# A nanobody against a DUF1330 domain-containing protein

The nanobody covers a mostly helical surface of a DUF1330 domain-containing protein from Stappiaceae, where charged side chains surround exposed hydrophobic ones. All structures and binding outcomes here come from computation, with none measured in a laboratory.

Target: MKKGYIVARVQIHDPEGFKTYLDIGLPSLDRFGGRSLVLGGQYTTFEGQERERHVVIEFDSYQTALDCYNSPEYQAAAEIRKRYAETDLVVVEGT

Starting nanobody: EVKLVESGGGLVQPGGSLRLSCAASGSLSNLLPAGWYRQTPGKQRDLVADILLSGSTFYGDSVKGRFTISRDNTKNTVYLQMNSLKPEDTAVYYCYGIDRNGNRYWGQGTQVTVSS

Numbering is sequential along each chain, without an antibody scheme. The site includes target D14 in a loop and two helical stretches, E16 to I24 and P72 to Y84. Every edit is to the binder, and each mutant is made from and compared with the running best, initially the starting nanobody.

## L32->Y + P33->Y + Y96->F

What follows from two new CDR1 rings and one less CDR3 hydroxyl?

Prediction: Binding is much weaker, with no reliable pose. Binder L32 and P33 originally rest against target T20, I24 and I80, where tyrosines may be too bulky. F96 also cannot keep the hydrogen bond to target R83.

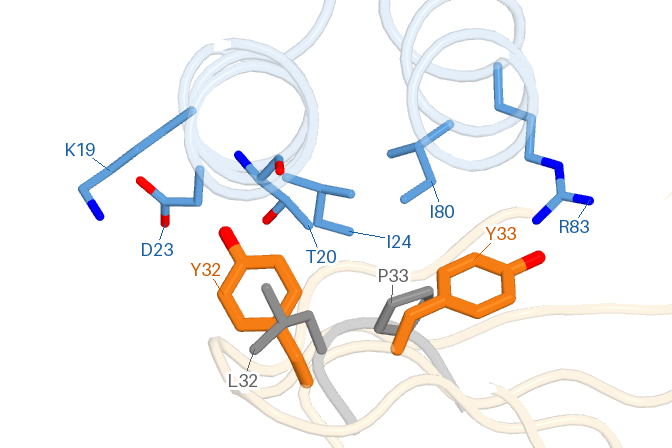
L32->Y + P33->Y overlaid on the earlier pose near target T20, I24 and I80, with old side chains gray, new ones orange and target residues blue. These views use one predicted model apiece and draw its polar contacts as dashes; the description keeps to bonds found in a majority of the models.

## D50->Y + R104->L

What happens when CDR2 and CDR3 each give up a charge?

Prediction: Much weaker binding results, and the pose is uncertain. The edits remove salt bridges from binder D50 to target R83 and binder R104 to target E79; their separate costs are unknown.

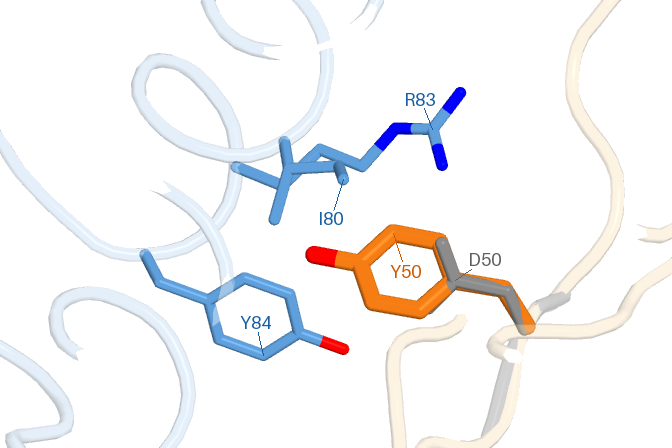
D50->Y overlaid on the earlier pose near target R83 and Y84.

## S54->G + R100->S + N101->S

How do smaller residues fare in CDR2 and CDR3?

Prediction: Binding is stronger, and this mutant becomes the running best. G54 trades packing on target E16 for a backbone hydrogen bond, while binder L52 and S56 also gain contacts with E16. These gains may outweigh losing R100's salt bridge to target D23. Position 101 still only grazes target E73.

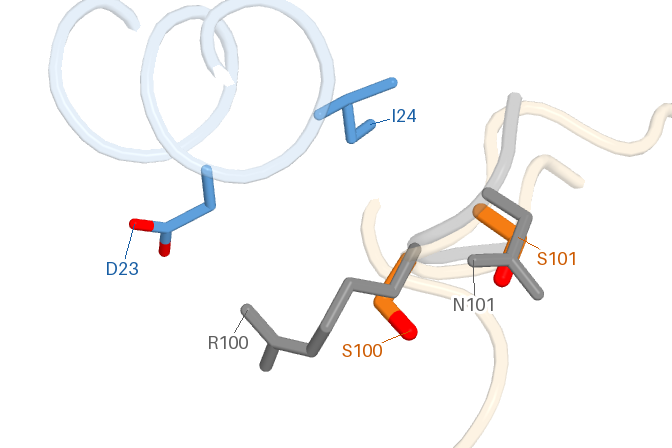
R100->S + N101->S beside target D23 and I24.

## L52->H + G55->S + F58->I

What does reshaping CDR2 do?

Prediction: The mutant binds much more weakly and has no dependable pose. Binder L52 and F58 both lie against target Y84, so polar histidine and ringless isoleucine may spoil that packing. Binder G55 hardly reaches target E16.

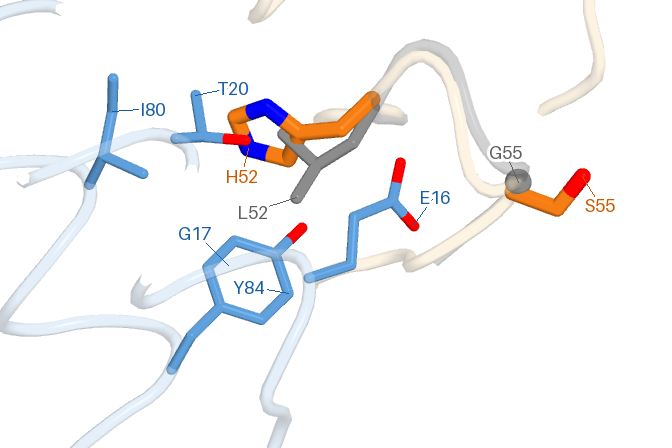
L52->H + G55->S overlaid on the earlier pose near target E16 and Y84.

## S56->Y

How does moving this CDR2 hydroxyl onto a ring play out?

Prediction: Binding is far weaker, leaving the pose unresolved. Binder S56 hydrogen-bonds to target D14 and E16, and tyrosine probably holds its hydroxyl too far out to substitute.

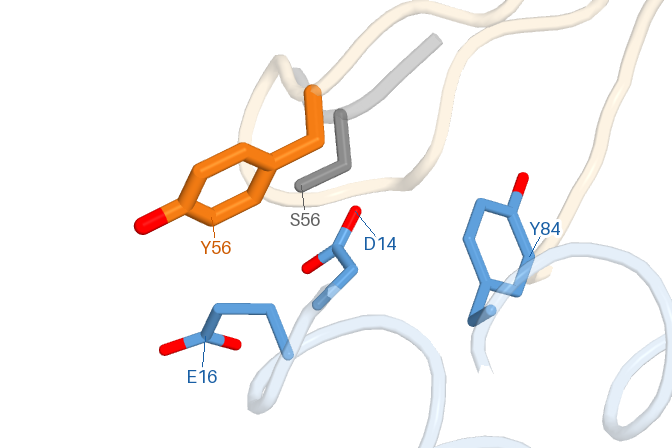
S56->Y near target D14, E16 and Y84.

## D50->Q + F58->Y

What comes of an amide and an added hydroxyl in CDR2?

Prediction: Binding weakens sharply, with no convincing pose. Glutamine cannot form D50's salt bridge to target R83, and tyrosine adds polarity where binder F58 meets target R83 and Y84. Either could contribute.

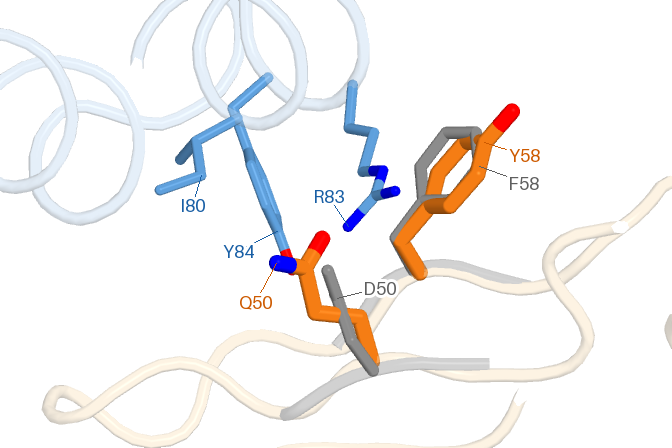
D50->Q + F58->Y overlaid on the earlier pose near target R83 and Y84.

## S56->K

What does a positive charge do beside target D14?

Prediction: Binding is weaker. K56 forms a salt bridge with D14 and leans on target Y84, but serine's hydrogen bonds disappear. Binder L32 also loses target T20, and framework Y37 and L47 lose target R83, suggesting a wider shift.

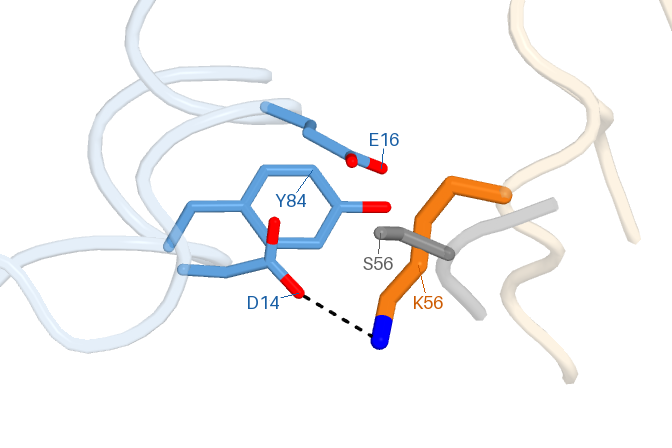
S56->K near target D14, E16 and Y84.

## P33->S

How does serine compare with proline in CDR1?

Prediction: Stronger binding makes this the running best. S33 still sits against target I80, now joined by binder I98, although binder F58 loses its backbone hydrogen bond to target Y84. Removing the proline ring may let the loops settle around I80.

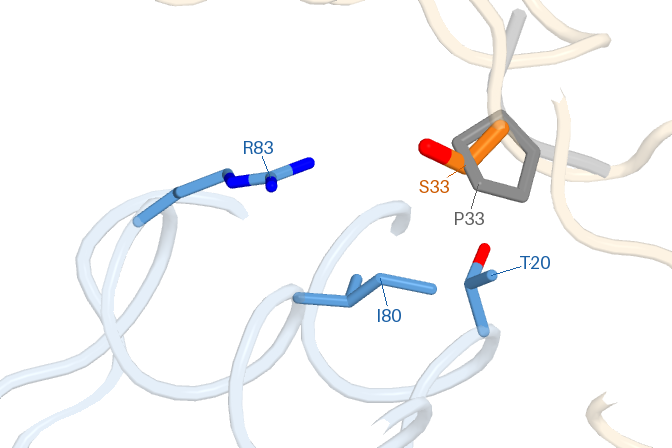
P33->S near target T20, I80 and R83.

## G55->N + R104->W

What follows from a CDR2 amide and a CDR3 indole?

Prediction: The mutant binds more strongly and becomes the running best. W104 lies across target A76 and E79, although arginine's salt bridge and binder Y37's hydrogen bond to E79 are lost. N55 only brushes target E16. Broad aromatic packing may explain the gain, but neither edit is tested alone.

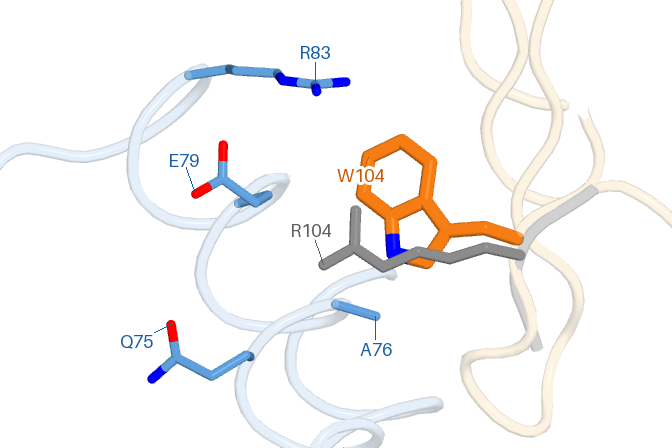
R104->W near target A76 and E79.

## D50->N

What happens when position 50 keeps its size but becomes neutral?

Prediction: Binding is much weaker, and no trustworthy pose emerges. Asparagine can still hydrogen-bond but cannot form a salt bridge with target R83, which points to the importance of charge.

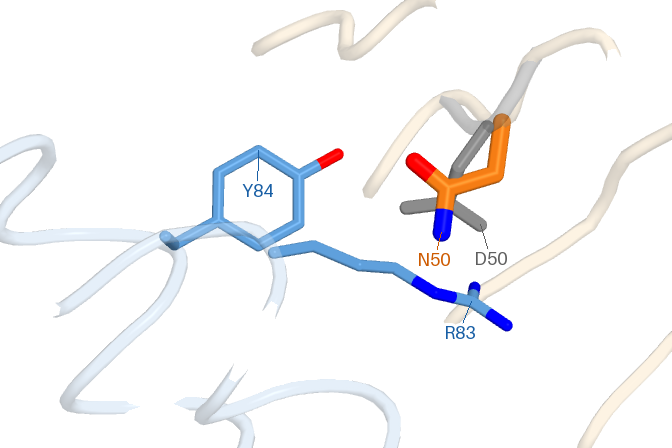
D50->N overlaid on the earlier pose near target R83 and Y84.

## D50->E

And when it keeps its charge but lengthens?

Prediction: Binding is weaker, though less severely than with asparagine. E50 retains the salt bridge to target R83 and hydrogen bond to target Y84, while binder S56 stops packing against target E16. The extra length may displace CDR2.

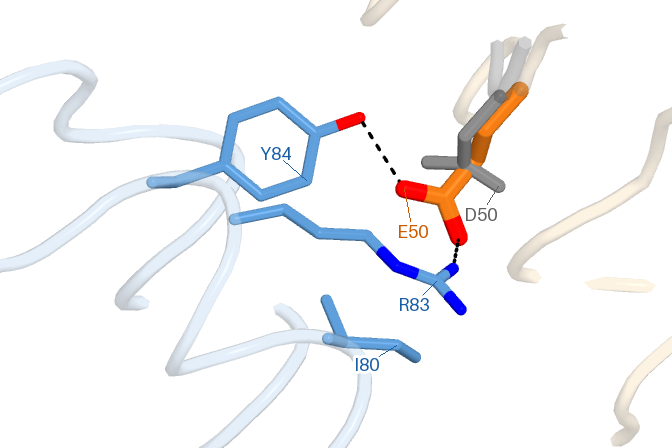
D50->E near target R83 and Y84.

## L32->I + I98->K + S100->E

How do a CDR1 isomer and new CDR3 charges fare?

Prediction: Far weaker binding comes with an uncertain pose. Lysine replaces a hydrophobic partner of target I80, glutamate may repel target D23, and isoleucine alters the shape facing target T20 and I24. Their effects cannot be separated.

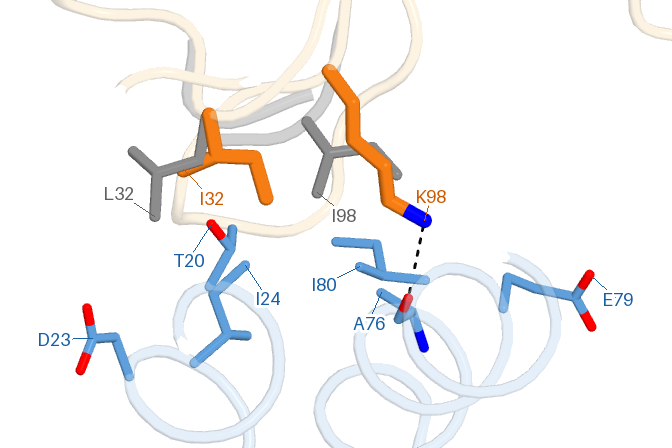
L32->I + I98->K near target T20, I24 and I80.

## T57->P

What does proline do at this CDR2 position?

Prediction: Binding becomes much weaker, without a credible pose. Binder T57 scarcely meets target Y84, so contacts explain little. Proline may distort the backbone between binder S56 and F58.

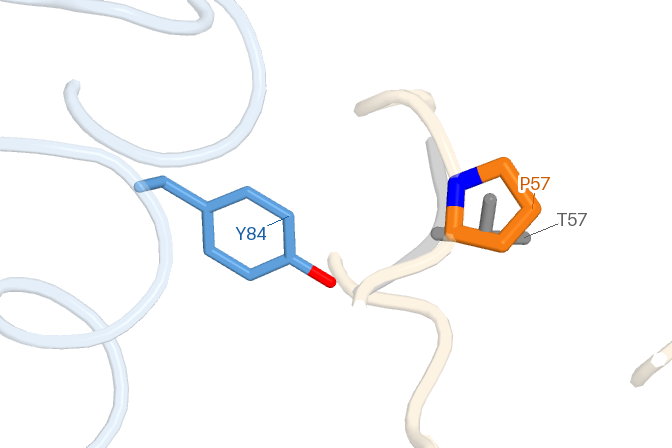
T57->P overlaid on the earlier pose near target Y84.

## S33->I

How does a larger hydrophobic residue fare opposite target I80?

Prediction: Binding is far weaker. I33 still contacts I80, but binder D50 loses its packing against target R83 and Y84. The branched side chain may wedge the surfaces apart.

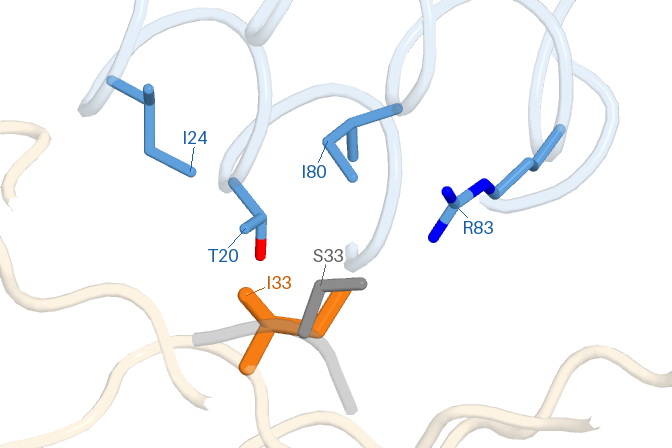
S33->I near target I80 and R83.

## L52->I + G54->R + S56->K

What happens when a more positive CDR2 faces target D14 and E16?

Prediction: The mutant binds much more weakly, and its pose is unreliable. Binder L52, G54 and S56 all engage target E16, so charge attraction apparently cannot replace their close fit. S56->K is also unfavorable alone.

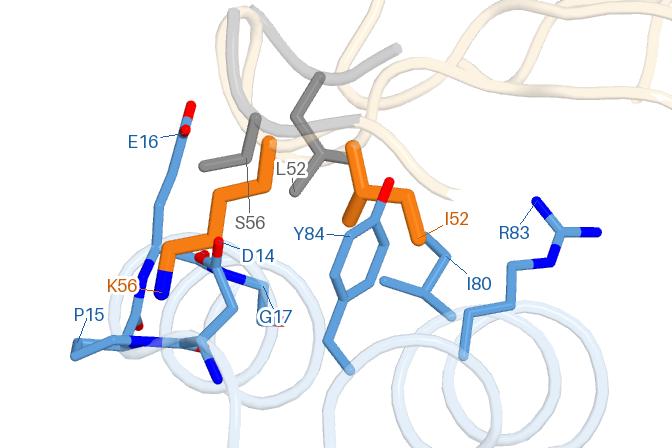
L52->I + S56->K overlaid on the earlier pose near target D14, E16 and Y84.

## T57->S + F58->W + W104->V

What comes of gaining a tryptophan in CDR2 and losing one in CDR3?

Prediction: Weaker binding follows. W58 keeps its packing and adds a backbone hydrogen bond to target Y84, while S57 remains marginal. V104 loses target E79 and only skims A76, a plausible cost. Binder Y37's bond to target R83 and D50's packing on Y84 also disappear.

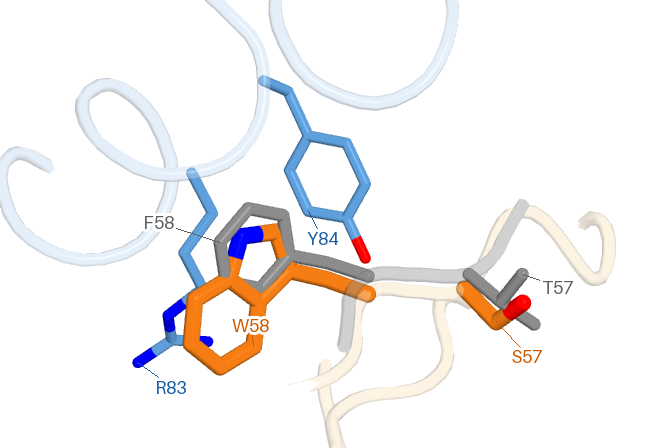
T57->S + F58->W near target R83 and Y84.

## G54->I

What does a branched side chain do beside target E16?

Prediction: Binding is weaker. I54 packs against E16 but loses glycine's backbone hydrogen bond. Binder L52's packing and S56's hydrogen bonds there also vanish, much as with the original serine. Glycine probably permits a closer approach.

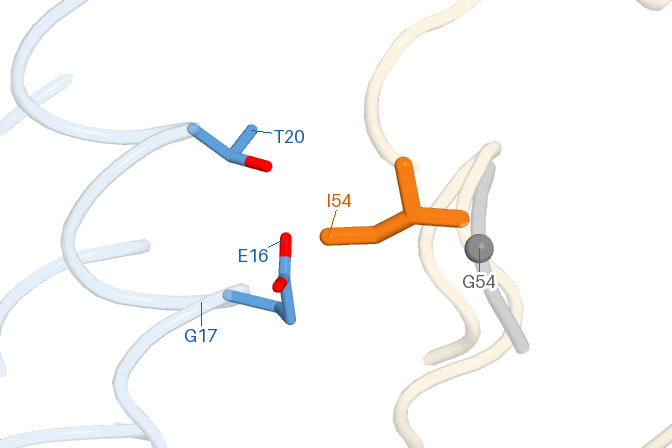
G54->I near target E16, G17 and T20.

## G102->E

How does glutamate fare at this CDR3 position?

Prediction: Binding weakens greatly. Glycine only grazes the target, whereas E102 presses against target I24 and E73. Binder D50, S56 and I98 lose packing on target Y84, E16 and I80, respectively. Crowding or repulsion from E73 may shift the nanobody.

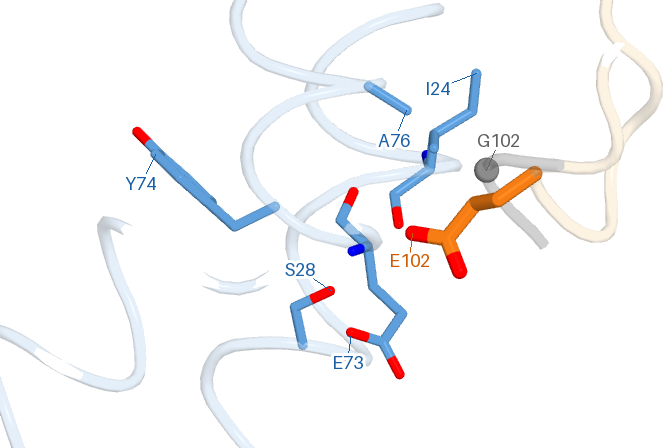
G102->E near target I24, E73 and A76.

## L52->Y + F58->W + S100->K

What follows from larger CDR2 residues and a CDR3 lysine?

Prediction: Binding is much weaker, with no settled pose. Tyrosine may overfill L52's place among target E16, T20 and Y84, especially with W58 nearby. Any attraction between binder K100 and target D23 appears insufficient.

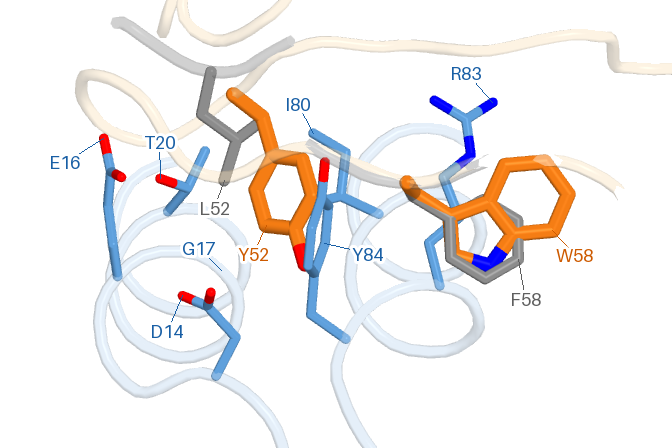
L52->Y + F58->W overlaid on the earlier pose near target E16, T20 and Y84.

## The final design

The overall best carries P33->S + S54->G + G55->N + R100->S + N101->S + R104->W. Its interface is modelled with confidence, and predicted binding is much stronger than at the start.

Final nanobody: EVKLVESGGGLVQPGGSLRLSCAASGSLSNLLSAGWYRQTPGKQRDLVADILLGNSTFYGDSVKGRFTISRDNTKNTVYLQMNSLKPEDTAVYYCYGIDSSGNWYWGQGTQVTVSS

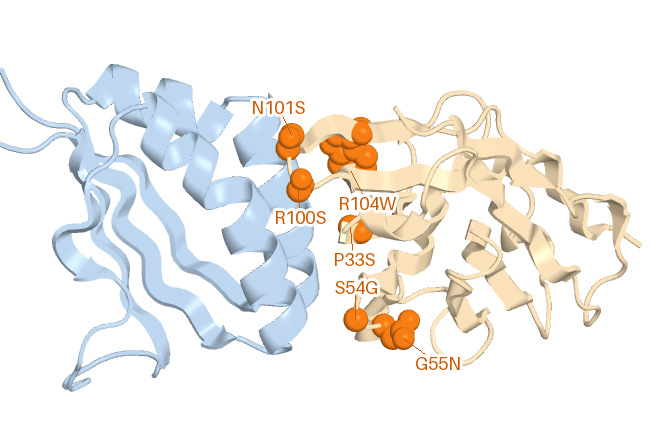
The final complex, with the target pale blue, the binder pale orange and side chains that differ from the start as orange spheres.

## What this target wants

The predictions favor a short acid at binder position 50, paired with target R83 and Y84. Binder Y37 and Y96 hydrogen-bond to R83, while L47, L52 and F58 supply packing around this pair. Near target D14 and E16, they favor glycine at binder position 54 and a small hydrogen-bonding serine at 56.

Elsewhere, the preferred design has small S33 and hydrophobic I98 against target I80, L32 against T20 and I24, and broad W104 over A76 and E79. Support for L32, L52, F58, I98 and W104 comes only from combined edits.

The predictions discourage neutralizing or lengthening binder D50, adding bulk at 33, 54 or 56, and placing proline at 57 or glutamate at 102. A new contact, even a salt bridge, is not expected to help if it disturbs the surrounding fit.